# Side-chain replacements in a nanobody against acylphosphatase

The target was acylphosphatase from Micrococcales.

Target sequence: MTGDGPRDRRDEGALRALVHGHVQGVGFRWATRRRAGALGLECDAQNLPDGTVLVTARGPVDTVAELLAWLRGGSTPGHVTRVDVDEV

Starting nanobody, numbered sequentially along the chain: EVQLVESGGGLVQPGGSLTLSCAASGFTYRIYFTAWYRQAPGKKRELVAGITSGGTTNYMDSVKGRFTISRDNAKNSVYLQMNSLRAEDTAVYYCATIFAKRDPSGILVLRELWGQGTLVTVSS

The two are predicted to dock like this:
């Protein structure tokens, strides 16, 4: 189903990213959720035991892409060294 | 084979201008976002500017008013016009494009393609 209205699911995109670096205990999860909320995305950010943060997001594909670009080089708390985007 | 090729880097004096270009070849997927990043030695990578498929642009604060990102869909190319260059703009600049592939359920899953980088040096 595709559509053009606010309730329609047009090009729905999804992101699953593992964020590496100094990203736990620095406000990174809160900043990520705030950025995603400002973009109108569904988003979760979860600390993992290995020190990474798992970020998942869904919404309009253009806007999900903006979030990914922000994770890779935006003004994030801490210090992101690598973002792995997982296909599954 | 899909490639992104950056060009337009070089040595320029403070206050000067450069135009970077990012050309996609062999690319048949729809592009949803294209971004310029930069990285100086010993510093983290910064998102400099981005442009959506719909033409919406965004910029990091320190380059607003000096840099302009634009797209030419016919040439499958994205440009970064850099004016009023400063020593702090010295970095390797990378182009990245975000595309997507549908999974079996029809959801678009994001993928990225990166260029090799082009060096910009601003030196008096």
């Amino acid at each position: 189903m595709t559509g053009d209205g606010p309730r329609d699911r047009r090009d729905e995109g999804a992101l699953r990213a593992l964020v590496h670096g100094h990203v736990q205990g620095v406000g990174f999860r809160w900043a990520t959720r705030r950025r995603a909320g400002a973009l109108g995305l569904e988003c979760d950010a979860q600390n993992l035991p290995d020190g990474t943060v798992l970020v998942t997001a869904r919404g309009p594909v253009d806007t999900v892409a903006e979030l990914l670009a922000w994770l890779r080089g935006g003004s994030t708390p801490g210090h992101v060294t690598r973002v792995d985007v997982d296909e599954v | 084979e899909v490639q992104l090729v950056e060009s337009g880097g070089g040595l320029v004096q403070p206050g000067g201008s450069l135009t970077l270009s990012c050309a996609a070849s062999g690319f048949t997927y729809r592009i949803y976002f294209t971004a310029w990043y930069r990285q100086a030695p010993g510093k983290k990578r910064e998102l400099v500017a981005g442009i959506t498929s719909g033409g919406t642009t965004n910029y990091m604060d320190s380059v607003k008013g000096r840099f302009t990102i634009s797209r030419d869909n016919a040439k499958n190319s994205v440009y970064l016009q850099m004016n009023s260059l400063r020593a702090e703009d010295t970095a390797v600049y990378y182009c990245a494009t975000i595309f997507a592939k549908r999974d079996p359920s029809g959801i678009l899953v994001l993928r990225e393609l990166w260029g090799q980088g082009t060096l910009v040096t601003v030196s008096s």

All structures and binding effects described here came from computed models of the complex, not from measurements.

## CDR3 and its neighbours along the target helix

The first variant, p.Ile107His+p.Leu110Gln, altered the nanobody's CDR3 loop, where Ile107 lay against target Glu12 and Leu110 sat among target Leu15, Val64, Ala65 and Leu68. There was reason to expect weaker binding, so the starting design remained the current lead. The variant could not be placed reliably on the target. A polar glutamine probably suited that hydrophobic patch poorly, although neither replacement was tested alone.

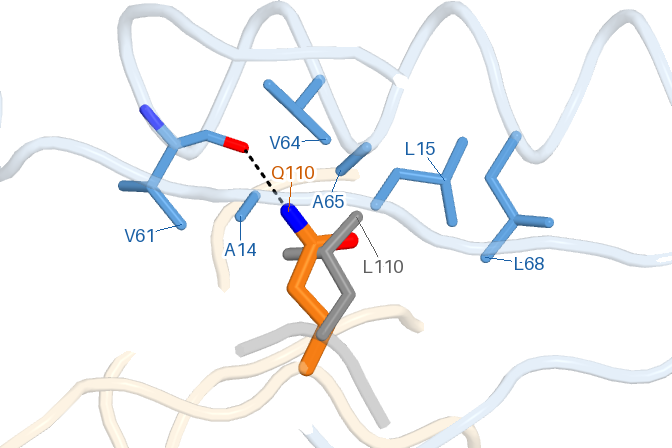
The p.Leu110Gln site, with the old side chain gray, the new one orange, and target residues including Leu15, Val64, Ala65 and Leu68 blue. Only one of the repeated predictions is pictured each time, with dashes for its possible hydrogen bonds; some don't hold up in repeat predictions, and the text doesn't count them.

In p.Tyr32Lys+p.Thr52Gly, the original tyrosine touched target Val61 and Asp62, and the threonine touched target Glu66. The complex was predicted to be less stable than with the current lead. Lys32 kept the tyrosine's partners, but Gly52 made no lasting contact, and binder Leu47 left target Ala69. Losing either the ring or the threonine side chain could have loosened the fit.

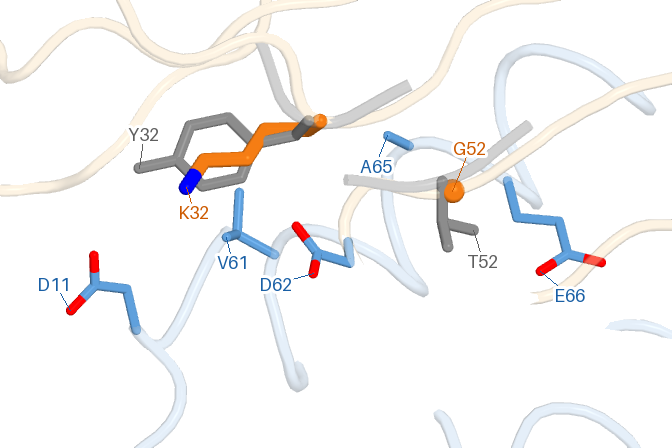
The p.Tyr32Lys+p.Thr52Gly sites beside target Val61, Asp62 and Glu66.

The replacement p.Glu112Tyr removed a glutamate that rested against target Leu68 and formed a salt bridge with target Arg72. The computed change in binding was a large decrease. No dependable model of the complex emerged, but the likely cost was the negative charge that had paired with the arginine.

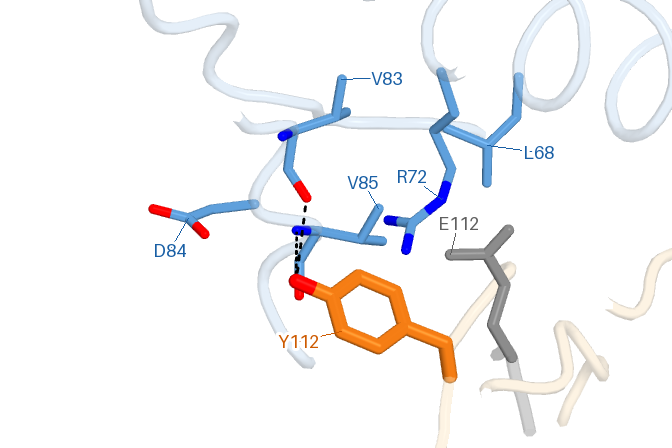
The p.Glu112Tyr site with target Leu68, Arg72 and Val85.

With p.Glu112Phe, the same partner of target Leu68 and Arg72 became a ring without a hydroxyl. This pushed predicted binding below that of the current lead. The new contacts were uncertain, but added hydrophobic surface apparently did not compensate for the salt bridge.

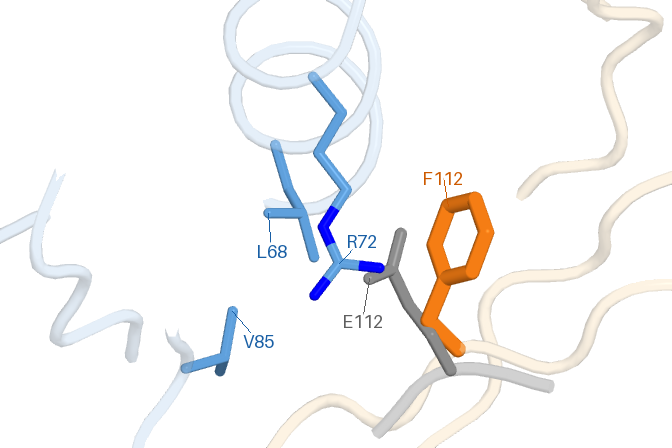
The p.Glu112Phe site with target Leu68, Arg72 and Val85.

Next came p.Leu108Tyr+p.Val109Ile. Binder Leu108 touched target Asp11, Glu12 and Val61 and made backbone hydrogen bonds to target Glu12 and Ala14, while binder Val109 only grazed target Ala14, Asp86 and Glu87. The modelled result was a loss relative to the current lead. Tyr108 kept the backbone bonds but left Val61, and Ile109 brushed only Ala14. Binder Tyr32 gained a hydrogen bond to target Asp11, but binder Arg102 lost its salt bridge there and Leu110 left target Leu68. The bulkier pair may have unsettled the loop.

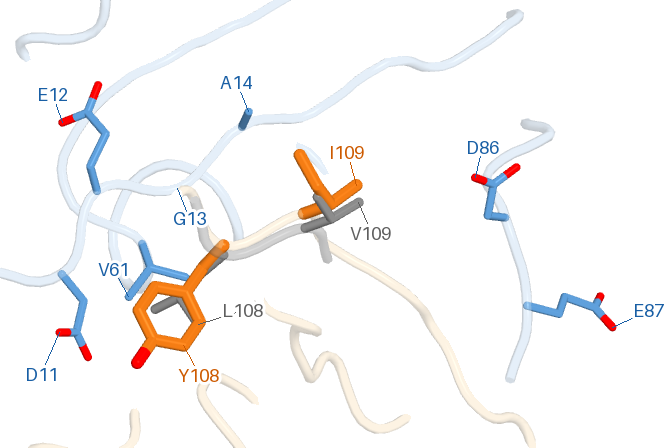
The p.Leu108Tyr+p.Val109Ile sites near target Asp11, Glu12, Ala14 and Val61.

The variant p.Leu108Ile+p.Glu112Val changed both the leucine beside target Val61 and the glutamate paired with target Arg72. Once these replacements were in the sequence, expected affinity was far lower. The binding geometry was unresolved. Loss of the charge fitted the earlier results, though branching near the backbone at position 108 might also have mattered.

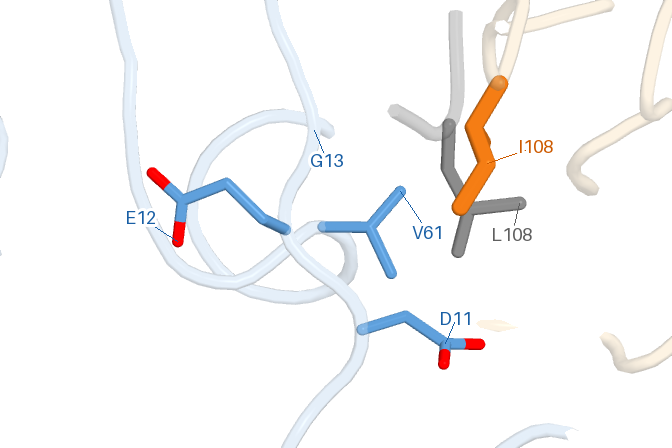
The p.Leu108Ile site with target Asp11, Glu12, Gly13 and Val61.

In p.Leu110Met+p.Arg111His, the leucine on the hydrophobic patch was replaced along with an arginine that formed a salt bridge to target Glu87. The models gave reason to expect weaker binding, and the starting design stayed the current lead. Without a trustworthy structure, altered packing could not be separated from histidine's shorter reach and mostly neutral charge.

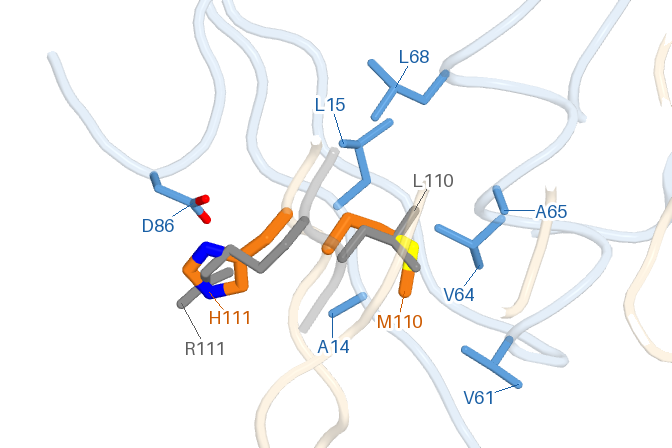
The p.Leu110Met+p.Arg111His sites near target Leu15, Val64, Leu68 and Asp86.

## The helix face and the target's C-terminal end

Before p.Gly54Arg+p.Ile98Val, Gly54 in CDR2 scarcely reached target Asp62, and Ile98 in CDR3 lay on target Ala65 and Leu68. With both replacements, the complex was predicted to be more stable, and this variant became the current lead. Arg54 formed a salt bridge with target Glu66, Val98 kept only Leu68, and the nanobody shifted. Among other changes, binder Arg30 paired with target Asp62, and binder Phe33 traded target Ala65 and Glu66 for Arg72. A positive charge plausibly suited this acidic stretch of helix, but the smaller valine may also have helped the binder resettle.

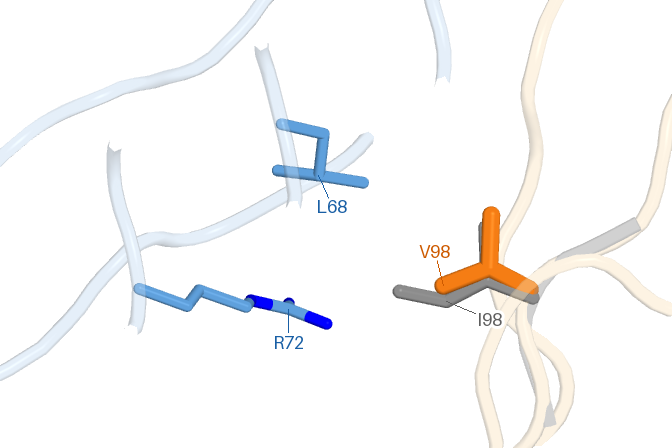
The p.Ile98Val site near target Leu68 and Arg72, with the old binder laid onto the new pose.

The variant p.Pro104Ser+p.Arg111Tyr replaced a proline with no regular target partner and an arginine that now formed a salt bridge with target Asp86. The computed change in binding was an increase, and both replacements were carried forward. Ser104 also lacked a regular partner, while Tyr111 lay against target Asp86 and Val88. The ring may have covered this end of the target better, though an effect of serine on loop shape could not be excluded.

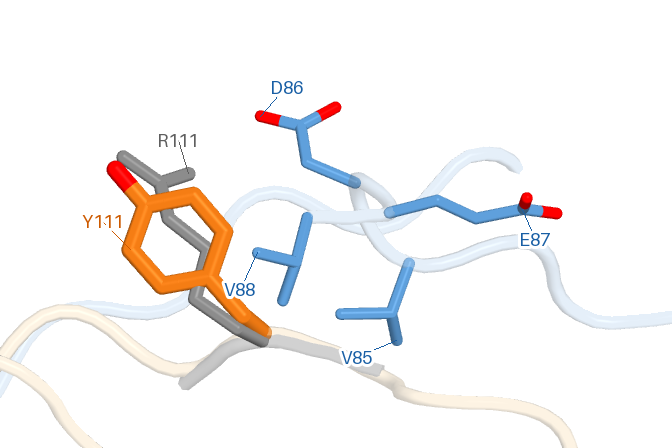
The p.Arg111Tyr site alongside target Val85, Asp86, Glu87 and Val88.

On this background, p.Glu112Leu replaced a glutamate that paired with target Arg72, touched target Val85 and shared a backbone hydrogen bond with target Asp86. It pushed predicted binding sharply downward. Leu112 merely rested against Arg72, while binder Arg54 and Leu110 lost their packing on target Glu66 and Leu15, respectively. As with the aromatic replacements, hydrophobic bulk seemed no substitute for charge.

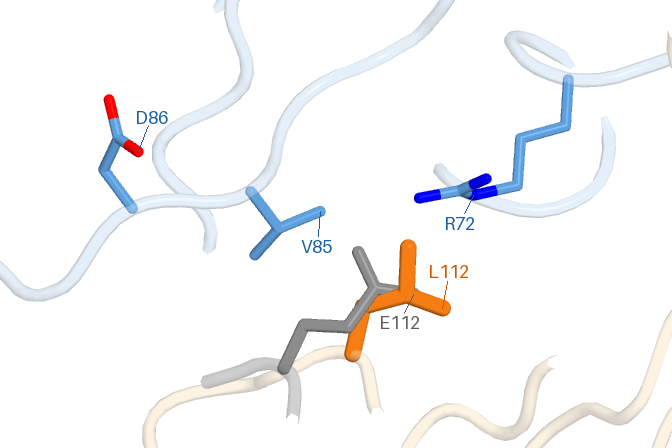
The p.Glu112Leu site with target Arg72, Val85 and Asp86.

## Around CDR1 and CDR2

The replacement p.Thr57Ile concerned a CDR2 residue with no persistent target contact. The predicted result for binding was a gain, making this the current lead. Ile57 had no persistent contact either, but binder Arg54 now touched target Thr63, and binder Asn58 hydrogen-bonded to the backbone of target Ala69. The benefit was probably indirect, through the positioning of the loop.

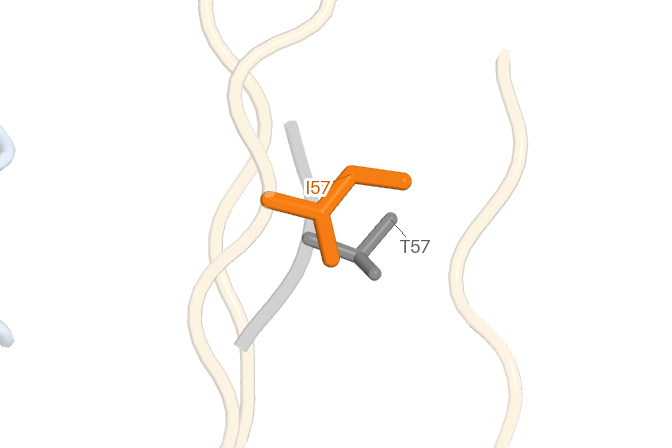
The p.Thr57Ile site, with no target residue close enough to be drawn.

In p.Arg30Asn+p.Phe99Trp, the arginine had formed a salt bridge with target Asp62, and the phenylalanine had touched target Val88. With both replaced, expected affinity was about unchanged, and the current lead was kept. Asn30 made no lasting contact, and Trp99 stayed on Val88. Binder Ser53 lost its hydrogen bond to Asp62, while binder Ile107 reached target Ala14. Either the salt bridge contributed little or the changes offset each other.

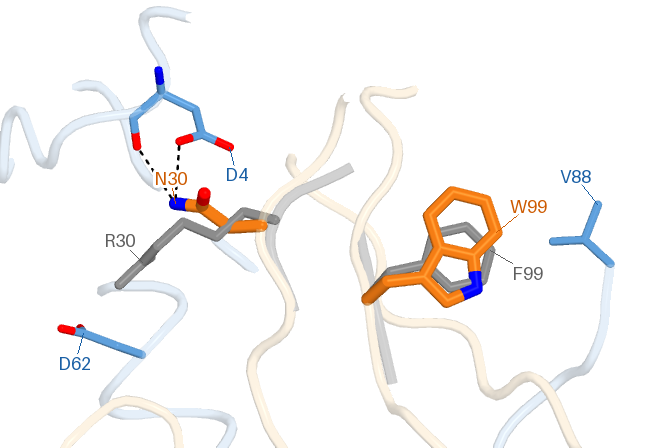
The p.Arg30Asn+p.Phe99Trp sites with target Asp4, Asp62 and Val88.

The replacement p.Tyr32Trp enlarged the CDR1 ring lying on target Val61 and Asp62. There was reason to expect much weaker binding. Trp32 touched target Val61 and Ala65 and hydrogen-bonded to Asp62, and binder Leu110 gained helix contacts. However, binder Phe33 left target Ala69, and binder Thr52 lost its hold on target Glu66. The larger ring seemed to gain contacts at its neighbours' expense.

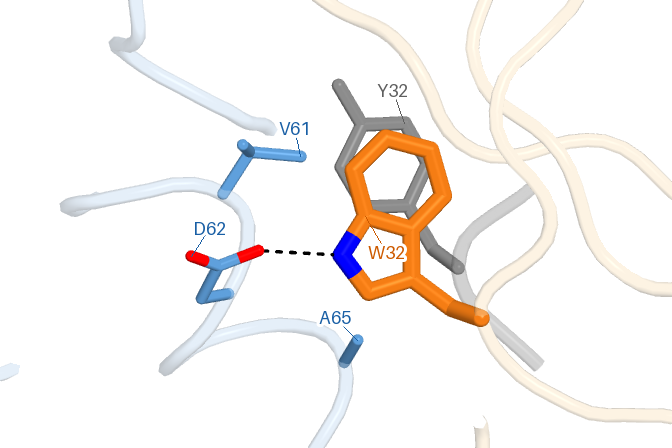
The p.Tyr32Trp site beside target Val61, Asp62 and Ala65.

With p.Asn58Gly, the binder shed a side chain that hydrogen-bonded to the backbone of target Ala69 and touched target Gly73. The modelled complex was less stable. Gly58 had no consistent partner, and binder Arg54 stopped packing against target Thr63 and Glu66, although binder Leu110 reached target Val64. The amide had probably helped anchor CDR2, which glycine may also have made more flexible.

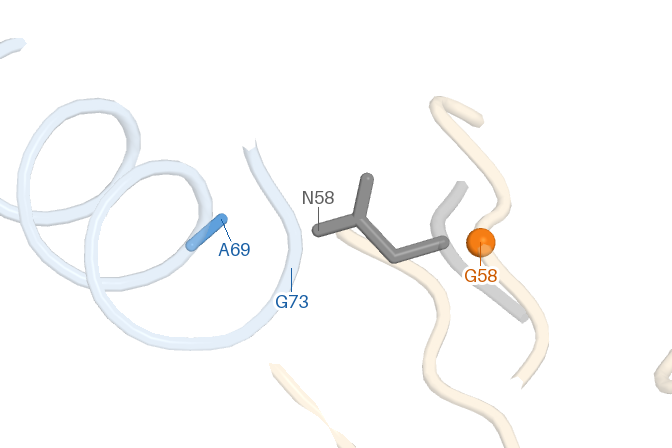
The p.Asn58Gly site near target Ala69 and Gly73.

The variant p.Thr52Lys put a positive charge in place of a threonine that touched and hydrogen-bonded to target Glu66. It drove predicted binding steeply downward. Lys52 formed no salt bridge and only skimmed target Ala69. Binder Tyr32 and Leu110 gained contacts, but Phe33 left target Ala69 and Arg72, and binder Leu47 also left Arg72. Lysine was probably too long for the site, despite its complementary charge.

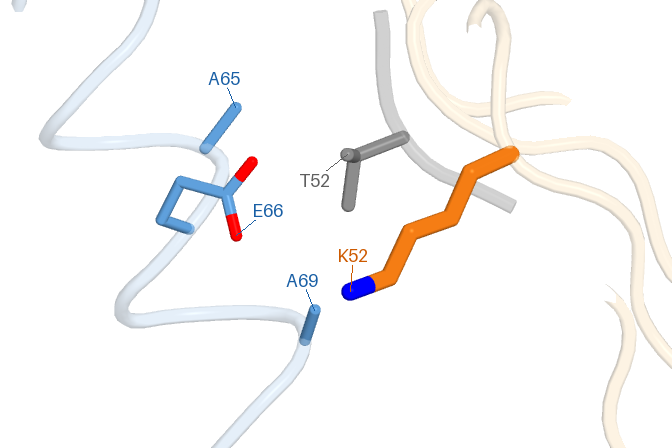
The p.Thr52Lys site with target Ala65, Glu66 and Ala69.

In p.Thr52Ile+p.Tyr111Leu, the same threonine was replaced together with the tyrosine resting on target Asp86. The computed result for binding was a loss relative to the current lead. Leu111 kept Asp86, while Ile52 touched target Ala69 instead of Glu66. Binder Tyr32 and Arg54 gained interactions, and binder Phe33, Leu47 and Ser53 lost some. A missing hydroxyl fitted the other results at position 52, but the loss of the ring at 111 might have contributed.

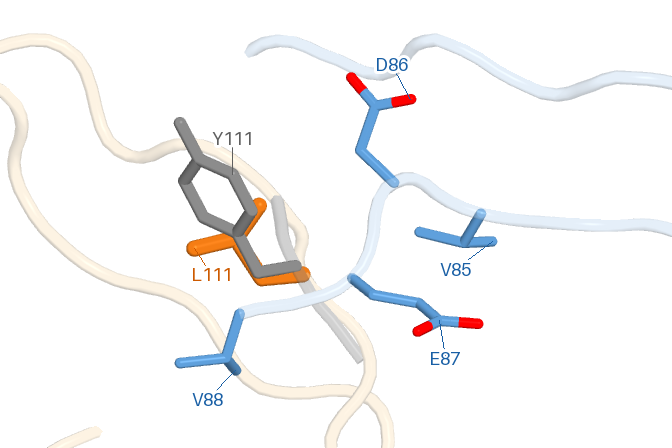
The p.Tyr111Leu site alongside target Val85, Asp86, Glu87 and Val88.

## The interface as a whole

The best design carried p.Gly54Arg+p.Thr57Ile+p.Ile98Val+p.Pro104Ser+p.Arg111Tyr and was predicted to bind far better than the starting nanobody, with a confidently modelled interface.

Final sequence: EVQLVESGGGLVQPGGSLTLSCAASGFTYRIYFTAWYRQAPGKKRELVAGITSRGTINYMDSVKGRFTISRDNAKNSVYLQMNSLRAEDTAVYYCATVFAKRDSSGILVLYELWGQGTLVTVSS

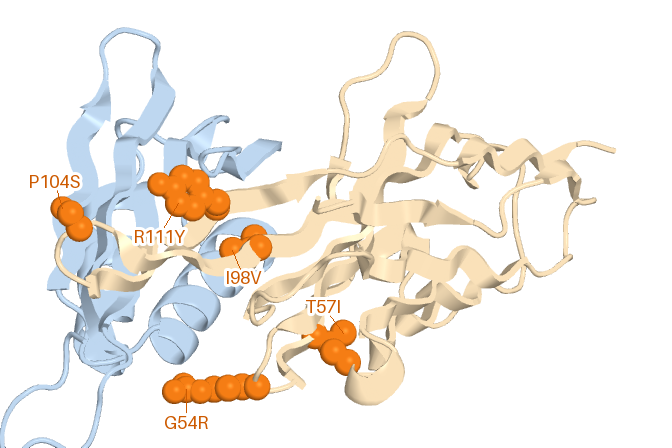
The final complex, with the target pale blue, the binder pale orange and the side chains that differ from the start as orange spheres.

In CDR3, the predictions favored a glutamate at 112 facing target Arg72, since every uncharged replacement tried there ranked lower. They also favored keeping Leu108 and Leu110, which hydrogen-bonded through their backbones to the target strand at Glu12 and Ala14 and packed against target Val61 and Leu15, though that evidence came only from paired replacements.

Along the target helix, the models preferred a small hydrogen-bonding threonine at binder position 52, an asparagine at 58, tyrosine over tryptophan at 32, and isoleucine over threonine just outside the interface at 57. Binder Arg54 with Val98, and Tyr111 with Ser104, were favored as pairs. The predictions argued against removing the charge at 112, enlarging the ring at 32, placing a long side chain at 52 or trimming 58 to glycine, even when new contacts appeared elsewhere.